Client: The target is the KH domain of the RNA-binding protein KhpB from Streptococcus pneumoniae: EQVATEVMAYVQTIIDDMDVEATLSNDYNRRSINLQIDTNEPGRIIGYHGKVLKALQLLAQNYLYNRYSRTFYVTINV

The starting nanobody, numbered sequentially along its chain, is: QVQLVESGGGLVQAGGSLRLSCGASGTSFKVVLMGWYRQASGKQRELVASIIFSGYTKYADSVKGRFTISRDNAKNTVYLQMNSLKPEDTAVYYCKAIYPERGRLYHYWGQGTQVTVSS

This is the structural model for those sequences.
């Protein structure tokens, strides 16, 4: 619960830095965390050939790895 | 309902310092992200600095090295120490707070506080 909220807050900081208005929500099951990004500008989060979303996914996973090692996995959807 | 109260704005000479404060009240939930935005006259609102409850921070390039964001999690209060102020820092500064409810983030804004830097 707290871990899901923490990574969700981290991703929100990145989205805010991109100047994109978005609402985030999560669900989780044990070690799997799913983040949902709701925005009127999904193309800005996805990027060309999905490159922005892939980078966001990697940043979120690396955040979890650095703080909790290999314990948790995150998937980001738009 | 969540309310944000900013303080610490004012008029200061270039090179001076100000410290902004923002307290969040009206919530029993932990505020997970707090930050400062600013809007100069005729410009879009821009992110200045943000901090999450774990201590991770972000800064706009234009303020890096001069501004420091910090928070007191027990008081749901965020601070922005602004040093080496320049006339281009003149703007209305807005506090932002984000808290989770049932796995969803909710965003709240303060009313703003004016910072004016004279040359």
């Amino acid at each position: 619960e707290q871990v899901a909220t923490e990574v969700m807050a981290y991703v929100q900081t990145i989205i805010d830095d991109m100047d994109v208005e978005a609402t985030l929500s999560n669900d989780y099951n044990r070690r799997s965390i799913n983040l949902q990004i709701d925005t009127n500008e999904p193309g800005r989060i996805i990027g060309y050939h999905g490159k922005v979303l892939k980078a966001l996914q990697l940043l979120a996973q690396n955040y979890l790895y650095n703080r909790y090692s290999r314990t948790f996995y995150v998937t980001i959807n738009v | 309902q969540v309310q944000l109260v900013e303080s610490g704005g004012g008029l200061v000479q270039a090179g001076g310092s100000l410290r902004l404060s923002c307290g969040a009240s009206g919530t029993s939930f932990k505020v997970v992200l707090m930050g400062w935005y600013r809007q100069a006259s005729g410009k879009q609102r821009e992110l200045v600095a943000s901090i999450i409850f774990s201590g991770y921070t972000k800064y706009a390039d234009s303020v890096k090295g001069r501004f420091t964001i910090s928070r007191d999690n027990a008081k749901n209060t965020v601070y922005l120490q602004m040093n080496s102020l320049k006339p281009e820092d003149t703007a209305v500064y807005y506090c932002k707070a984000i808290y989770p409810e049932r796995g969803r983030l909710y965003h709240y804004w303060g009313q703003g506080t004016q910072v004016t830097v004279s040359s």

Consultant: All structures and outcomes here come from computation, not from measurement.

Client: What does H107L do in the nanobody's CDR3?

Consultant: It ranks far worse. H107 hydrogen-bonds to Q12 on a target helix, and with leucine the model cannot place the nanobody reliably. Leucine's side chain cannot hydrogen-bond, which may be the problem.

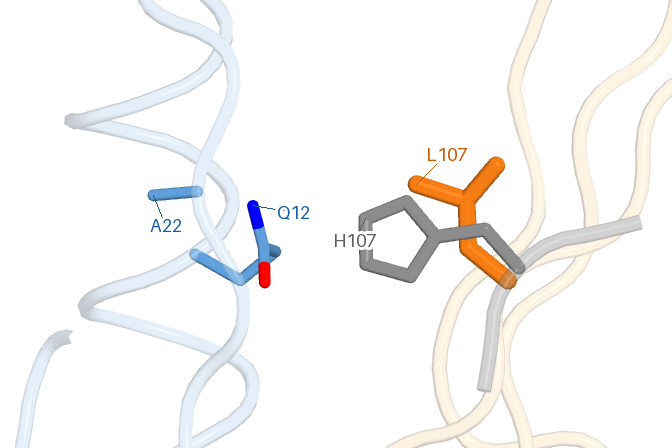
H107L beside target Q12 and A22, with the old side chain gray, the new one orange and target residues blue. Only one of the repeated predictions is pictured each time, with dashes for its possible hydrogen bonds; only those that persist from model to model count as bonds in the text.

Client: And K58R, in CDR2?

Consultant: That ranks better and becomes the best design so far. Arginine keeps lysine's salt bridge to target D17 and its contact with T13, and also reaches I14. Nanobody framework residue L47 now meets D17 too. The broader charged group probably covers more of the helix.

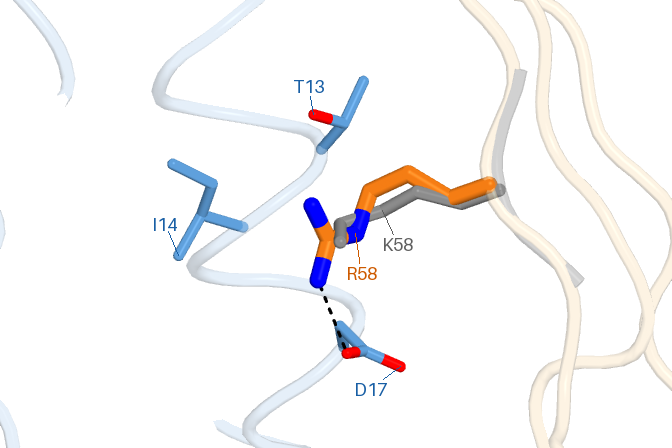
K58R with target T13, I14 and D17.

Client: How about L105F, in CDR3?

Consultant: The ranking is about the same, so leucine stays. Both residues touch target M8 and Q12 and bond backbone to backbone with L24. The ring adds target T5 and A9 but gives up side-chain packing with L24, while nanobody V32, P100 and G103 lose contacts. The gains and losses seem to cancel.

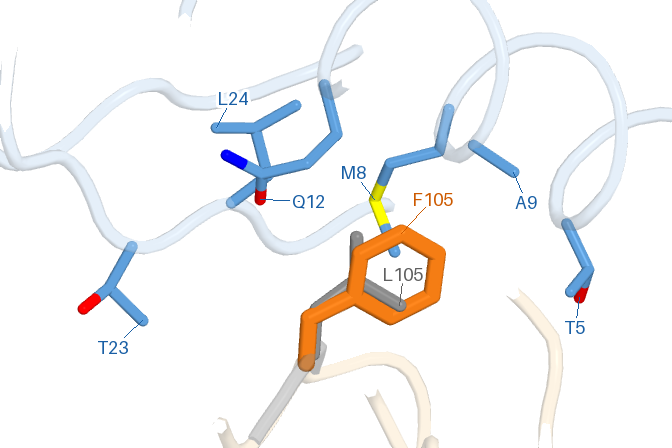
L105F with target T5, M8, A9, Q12, T23 and L24.

Client: What happens with P100Y, in the same loop?

Consultant: It is predicted to bind far better, and is carried forward. Proline touches only target T5. Tyrosine lies against T5 and M8 and hydrogen-bonds to E1 and N26, so a ring with a polar tip appears well suited to spanning helix and strand. Nanobody H107 also gains a bond to target T23, though R58 and G103 give up some contact.

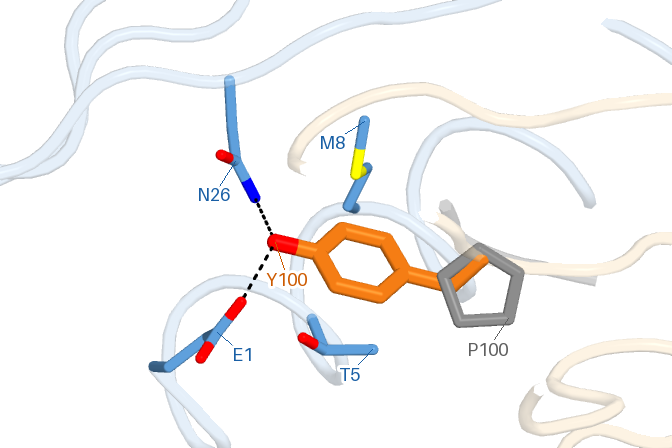
P100Y with target E1, T5, M8 and N26.

Client: What about I52N, in CDR2?

Consultant: By the model, it is far less likely to bind. Isoleucine rests against target A9, whereas asparagine leaves no trustworthy arrangement of the complex. A polar amide is probably a poor partner for alanine's methyl group.

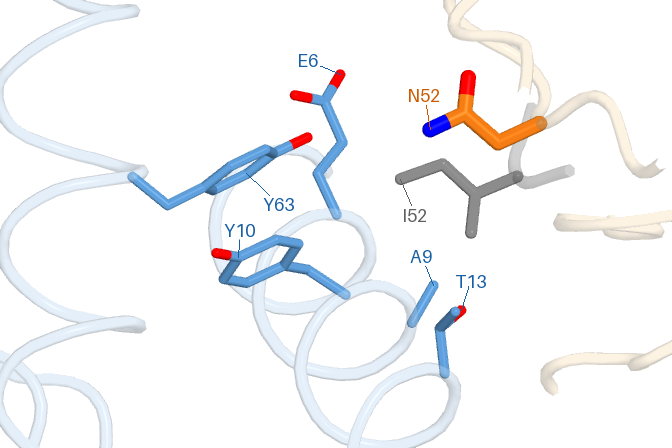
I52N with target E6, A9, Y10, T13 and Y63.

Client: And nearby S54M?

Consultant: It is far inferior by the score. Serine hydrogen-bonds to target E6 and Y63, and methionine touches them without those bonds. Nanobody L33, L47 and Y56 also lose contacts, suggesting that the longer side chain disturbs the fit along the helix.

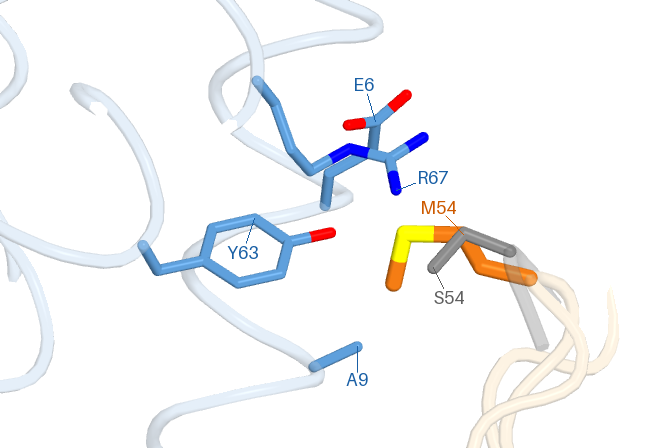
S54M with target E6, A9, Y63 and R67.

Client: How does G103T fare in CDR3?

Consultant: It ranks about level, and glycine is kept. The backbone hydrogen bond to target N26 survives, and threonine adds some packing there. This position seems to work mainly through its backbone.

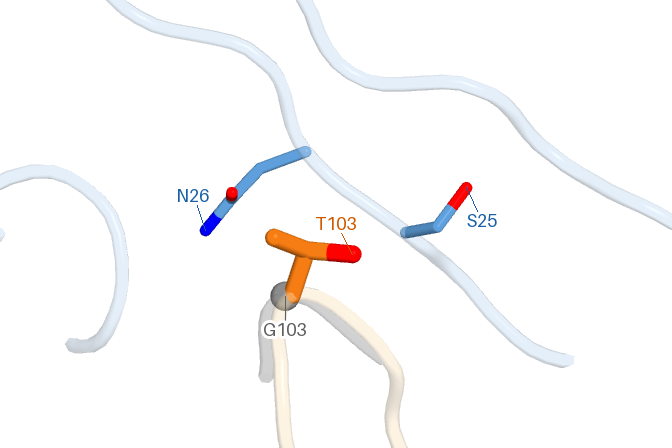
G103T with target S25 and N26.

Client: What does L33F do in CDR1?

Consultant: It is computed to be strongly unfavorable. Leucine sits against target Q12 and T13, but phenylalanine retains only T13. A new contact between nanobody Y37 and target D16 does not compensate. The rigid ring may fit this stretch of helix poorly.

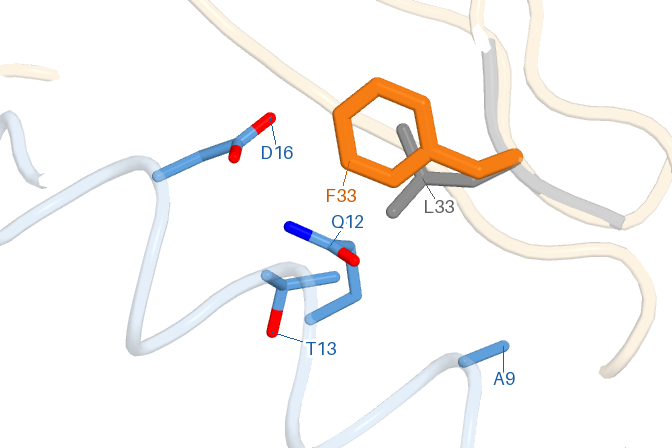
L33F with target A9, Q12, T13 and D16.

Client: And R104E, in CDR3?

Consultant: This one is predicted to bind far worse. Arginine lies against target S25 and forms a salt bridge with D38, while glutamate only grazes L24 and S25. Nanobody Y100 and L105 lose contacts with the strand too, although R58 regains target I14. Repulsion from D38 plausibly loosens the loop.

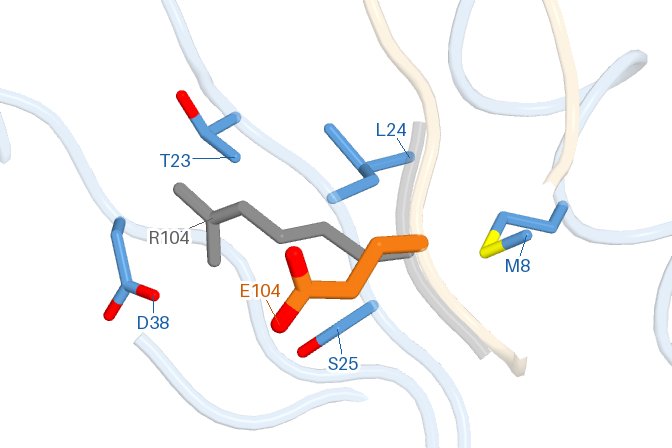
R104E with target M8, T23, L24, S25 and D38.

Client: What if R58K and H107F come together?

Consultant: The pair ranks far worse. Beforehand, R58 forms a salt bridge with target D17, and H107 hydrogen-bonds to Q12 and T23. Afterward, the model finds no dependable docking. Lysine works in the starting design, so I suspect the nonpolar ring at 107, but this trial cannot separate them.

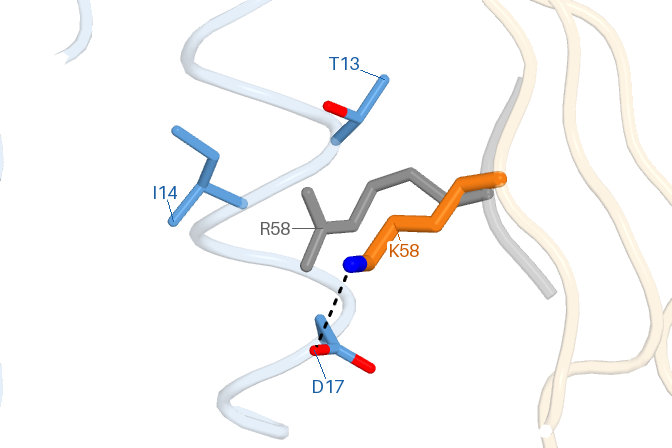
R58K with target T13, I14 and D17.

Client: And I98T with Y99L, both in CDR3?

Consultant: Together they are superior by the score, giving a new best design so far. Position 98 loses its contact with target Q12, and 99 has no lasting contact before or after. Nanobody H107 trades packing on target T23 for a hydrogen bond to the A22 backbone. The loop may settle differently, but the contacts do not clearly explain the gain, and neither substitution can be credited alone.

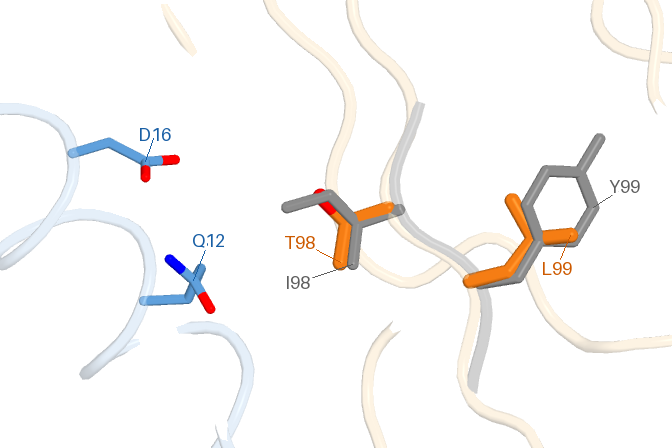
I98T and Y99L with target Q12 and D16.

Client: What comes of I52E?

Consultant: It ranks far worse. Isoleucine now contacts target A9 and Y10, which glutamate merely brushes, along with T13 and Y63. Nanobody F53 loses its contacts, and S54 its bond to target E6. An acid is probably costly on this nonpolar patch, especially near E6.

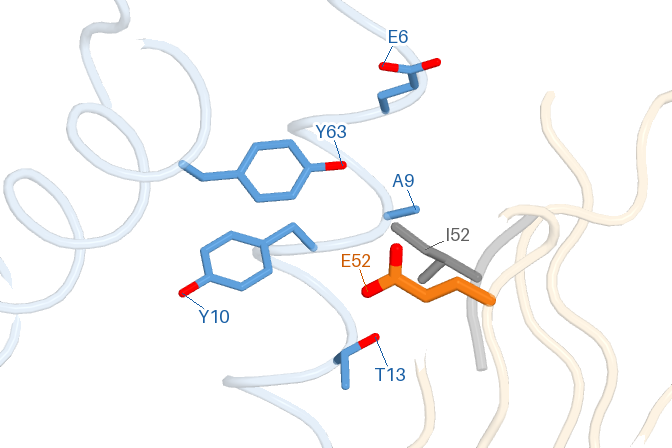
I52E with target E6, A9, Y10, T13 and Y63.

Client: How does Y100P turn out?

Consultant: The model makes it less likely to bind. Proline scarcely reaches target T5, giving up tyrosine's contact with M8 and its bonds to E1 and N26. Nanobody H107 also loses its bond to target T23. Tyrosine thus remains preferred with the new neighbors at 98 and 99.

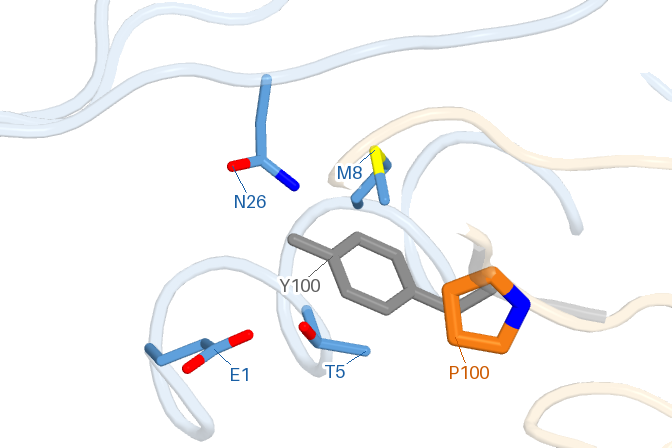
Y100P with target E1, T5, M8 and N26.

Client: What about S28T, in CDR1?

Consultant: The ranking hardly moves, and serine stays. Neither side chain makes a persistent contact with the target, so an extra methyl group presumably has little to act on.

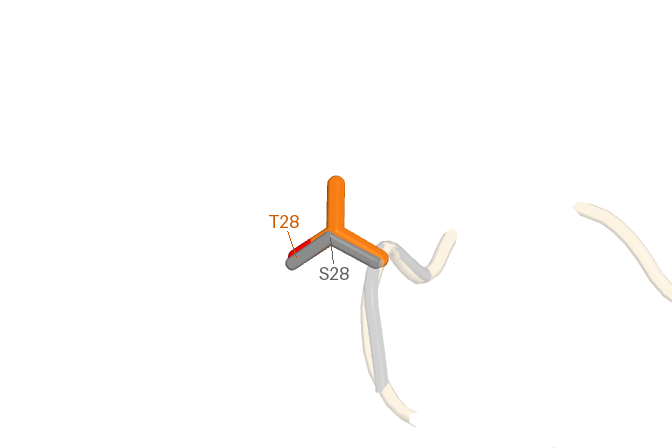
S28T, with no target residue close enough to draw.

Client: And I52F?

Consultant: It is predicted to bind far worse. Isoleucine's fit against target A9 and Y10 gives way to an uncertain placement of the whole nanobody. Since asparagine and glutamate also rank poorly, this site seems to need a compact shape as well as nonpolar character.

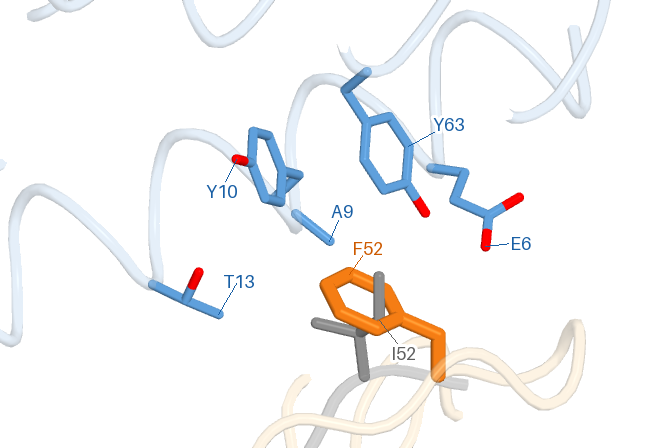
I52F with target E6, A9, Y10, T13 and Y63.

Client: What about K30E in CDR1, combined with L105F?

Consultant: The combination is computed to be unfavorable. K30 hydrogen-bonds to target Q2, whereas glutamate only skims T5. F105 keeps its backbone bonds but swaps packing on target L24 for A9, and nanobody V32, Y100 and H107 lose contacts. L105F alone is neutral in an earlier design, which hints at K30E, near the target's acidic E1 and E6, without proving it responsible.

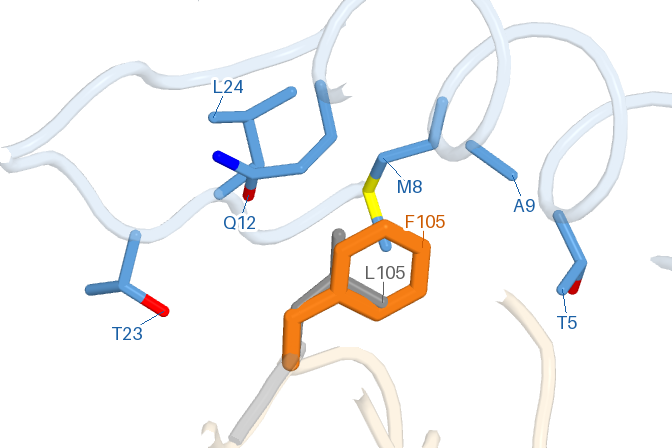
L105F with target T5, M8, A9, Q12, T23 and L24.

Client: How does H107Q compare?

Consultant: It ranks worse. Glutamine still hydrogen-bonds to target Q12 but loses histidine's bonds to T23 and the A22 backbone. The drop is milder than with leucine in the starting design, consistent with polarity helping and histidine's ring linking helix and strand best.

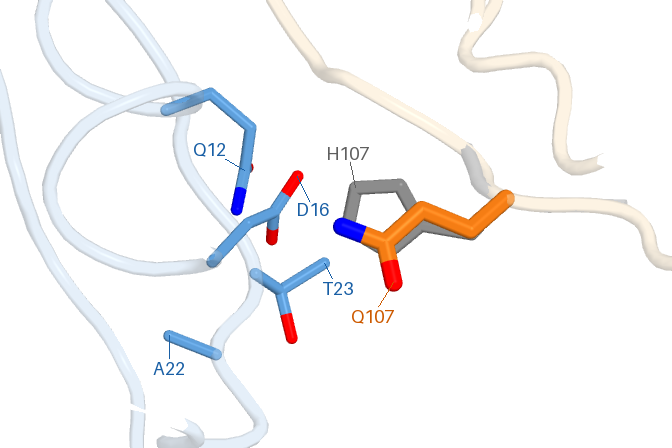
H107Q with target Q12, D16, A22 and T23.

Client: And V32Y in CDR1 with Y56L in CDR2?

Consultant: That design is far inferior by the score. Position 32 keeps target T5 but loses A9, and 56 keeps Y10 but loses Y63. Nanobody F53 also comes away from target T5 and E6, and S54 loses its bond to E6. Added bulk at 32, the missing ring at 56, or both could be responsible.

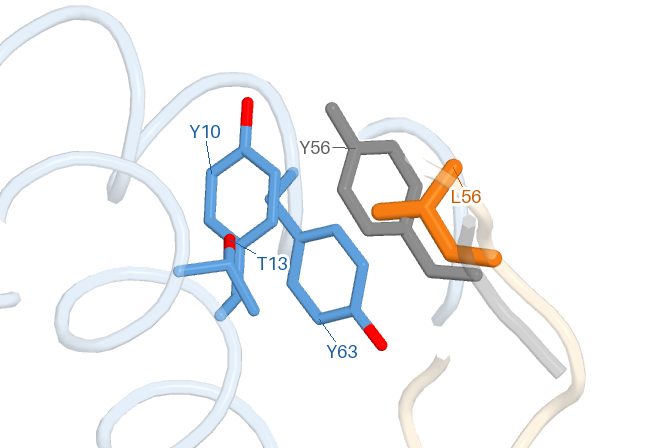
Y56L with target Y10, T13 and Y63.

Client: What does Y106F do in CDR3?

Consultant: It ranks essentially the same, so tyrosine remains. Either ring makes only glancing contact with target T23, and the hydroxyl appears to contribute little.

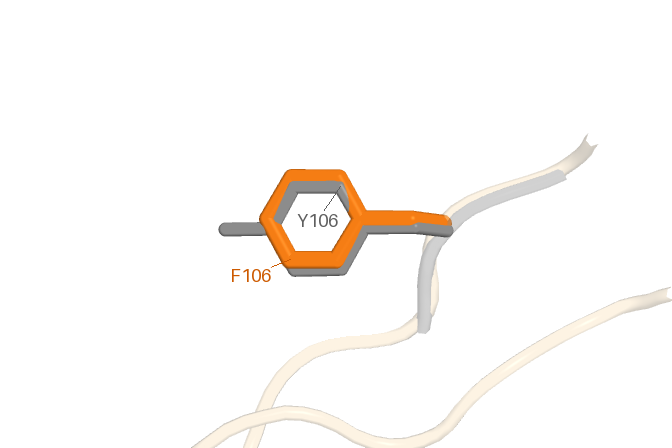
Y106F, with no target residue near enough to draw.

Client: Which design is best overall?

Consultant: The one carrying K58R, I98T, Y99L and P100Y. It ranks far better than the start, and its interface is predicted with confidence. Its sequence is: QVQLVESGGGLVQAGGSLRLSCGASGTSFKVVLMGWYRQASGKQRELVASIIFSGYTRYADSVKGRFTISRDNAKNTVYLQMNSLKPEDTAVYYCKATLYERGRLYHYWGQGTQVTVSS

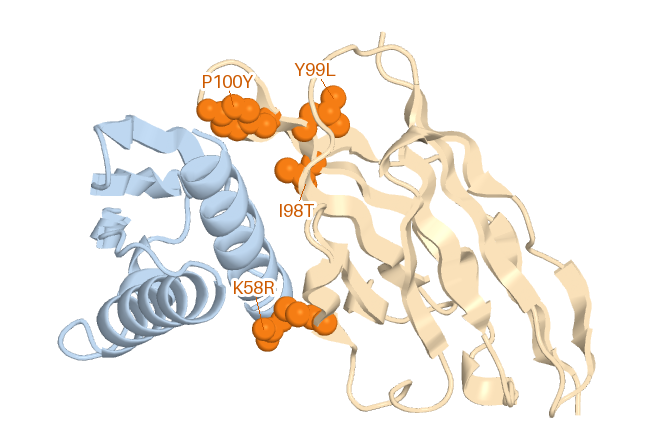
The final complex, with the target pale blue, the nanobody pale orange and side chains that differ from the start as orange spheres.

Client: So what does this target want from a binder?

Consultant: The predictions favor a close fit along the target helix from T5 to D17, with medium-sized aliphatic side chains: nanobody I52 against target A9 and Y10, and L33 against Q12 and T13. Beside them, the small hydroxyl side chain of S54 suits target E6 and Y63.

They also favor positive charges facing the target's acids, with nanobody R58 at D17 and R104 at D38. Nanobody K96 pairs with target D16 as well, though no trial tests it.

In CDR3, the preferred Y100 and H107 have rings that can hydrogen-bond, linking the target helix to its neighboring strand, while the backbones at 103 and 105 pair with that strand. Nanobody positions 28, 103, 105 and 106 tolerate the single substitutions tried, without gain.

By these predictions, avoid aromatic bulk at 33 or 52, polar or acidic residues at 52, a long nonpolar side chain at 54, proline at 100, negative charge at 104, and loss of histidine's hydrogen bonds at 107.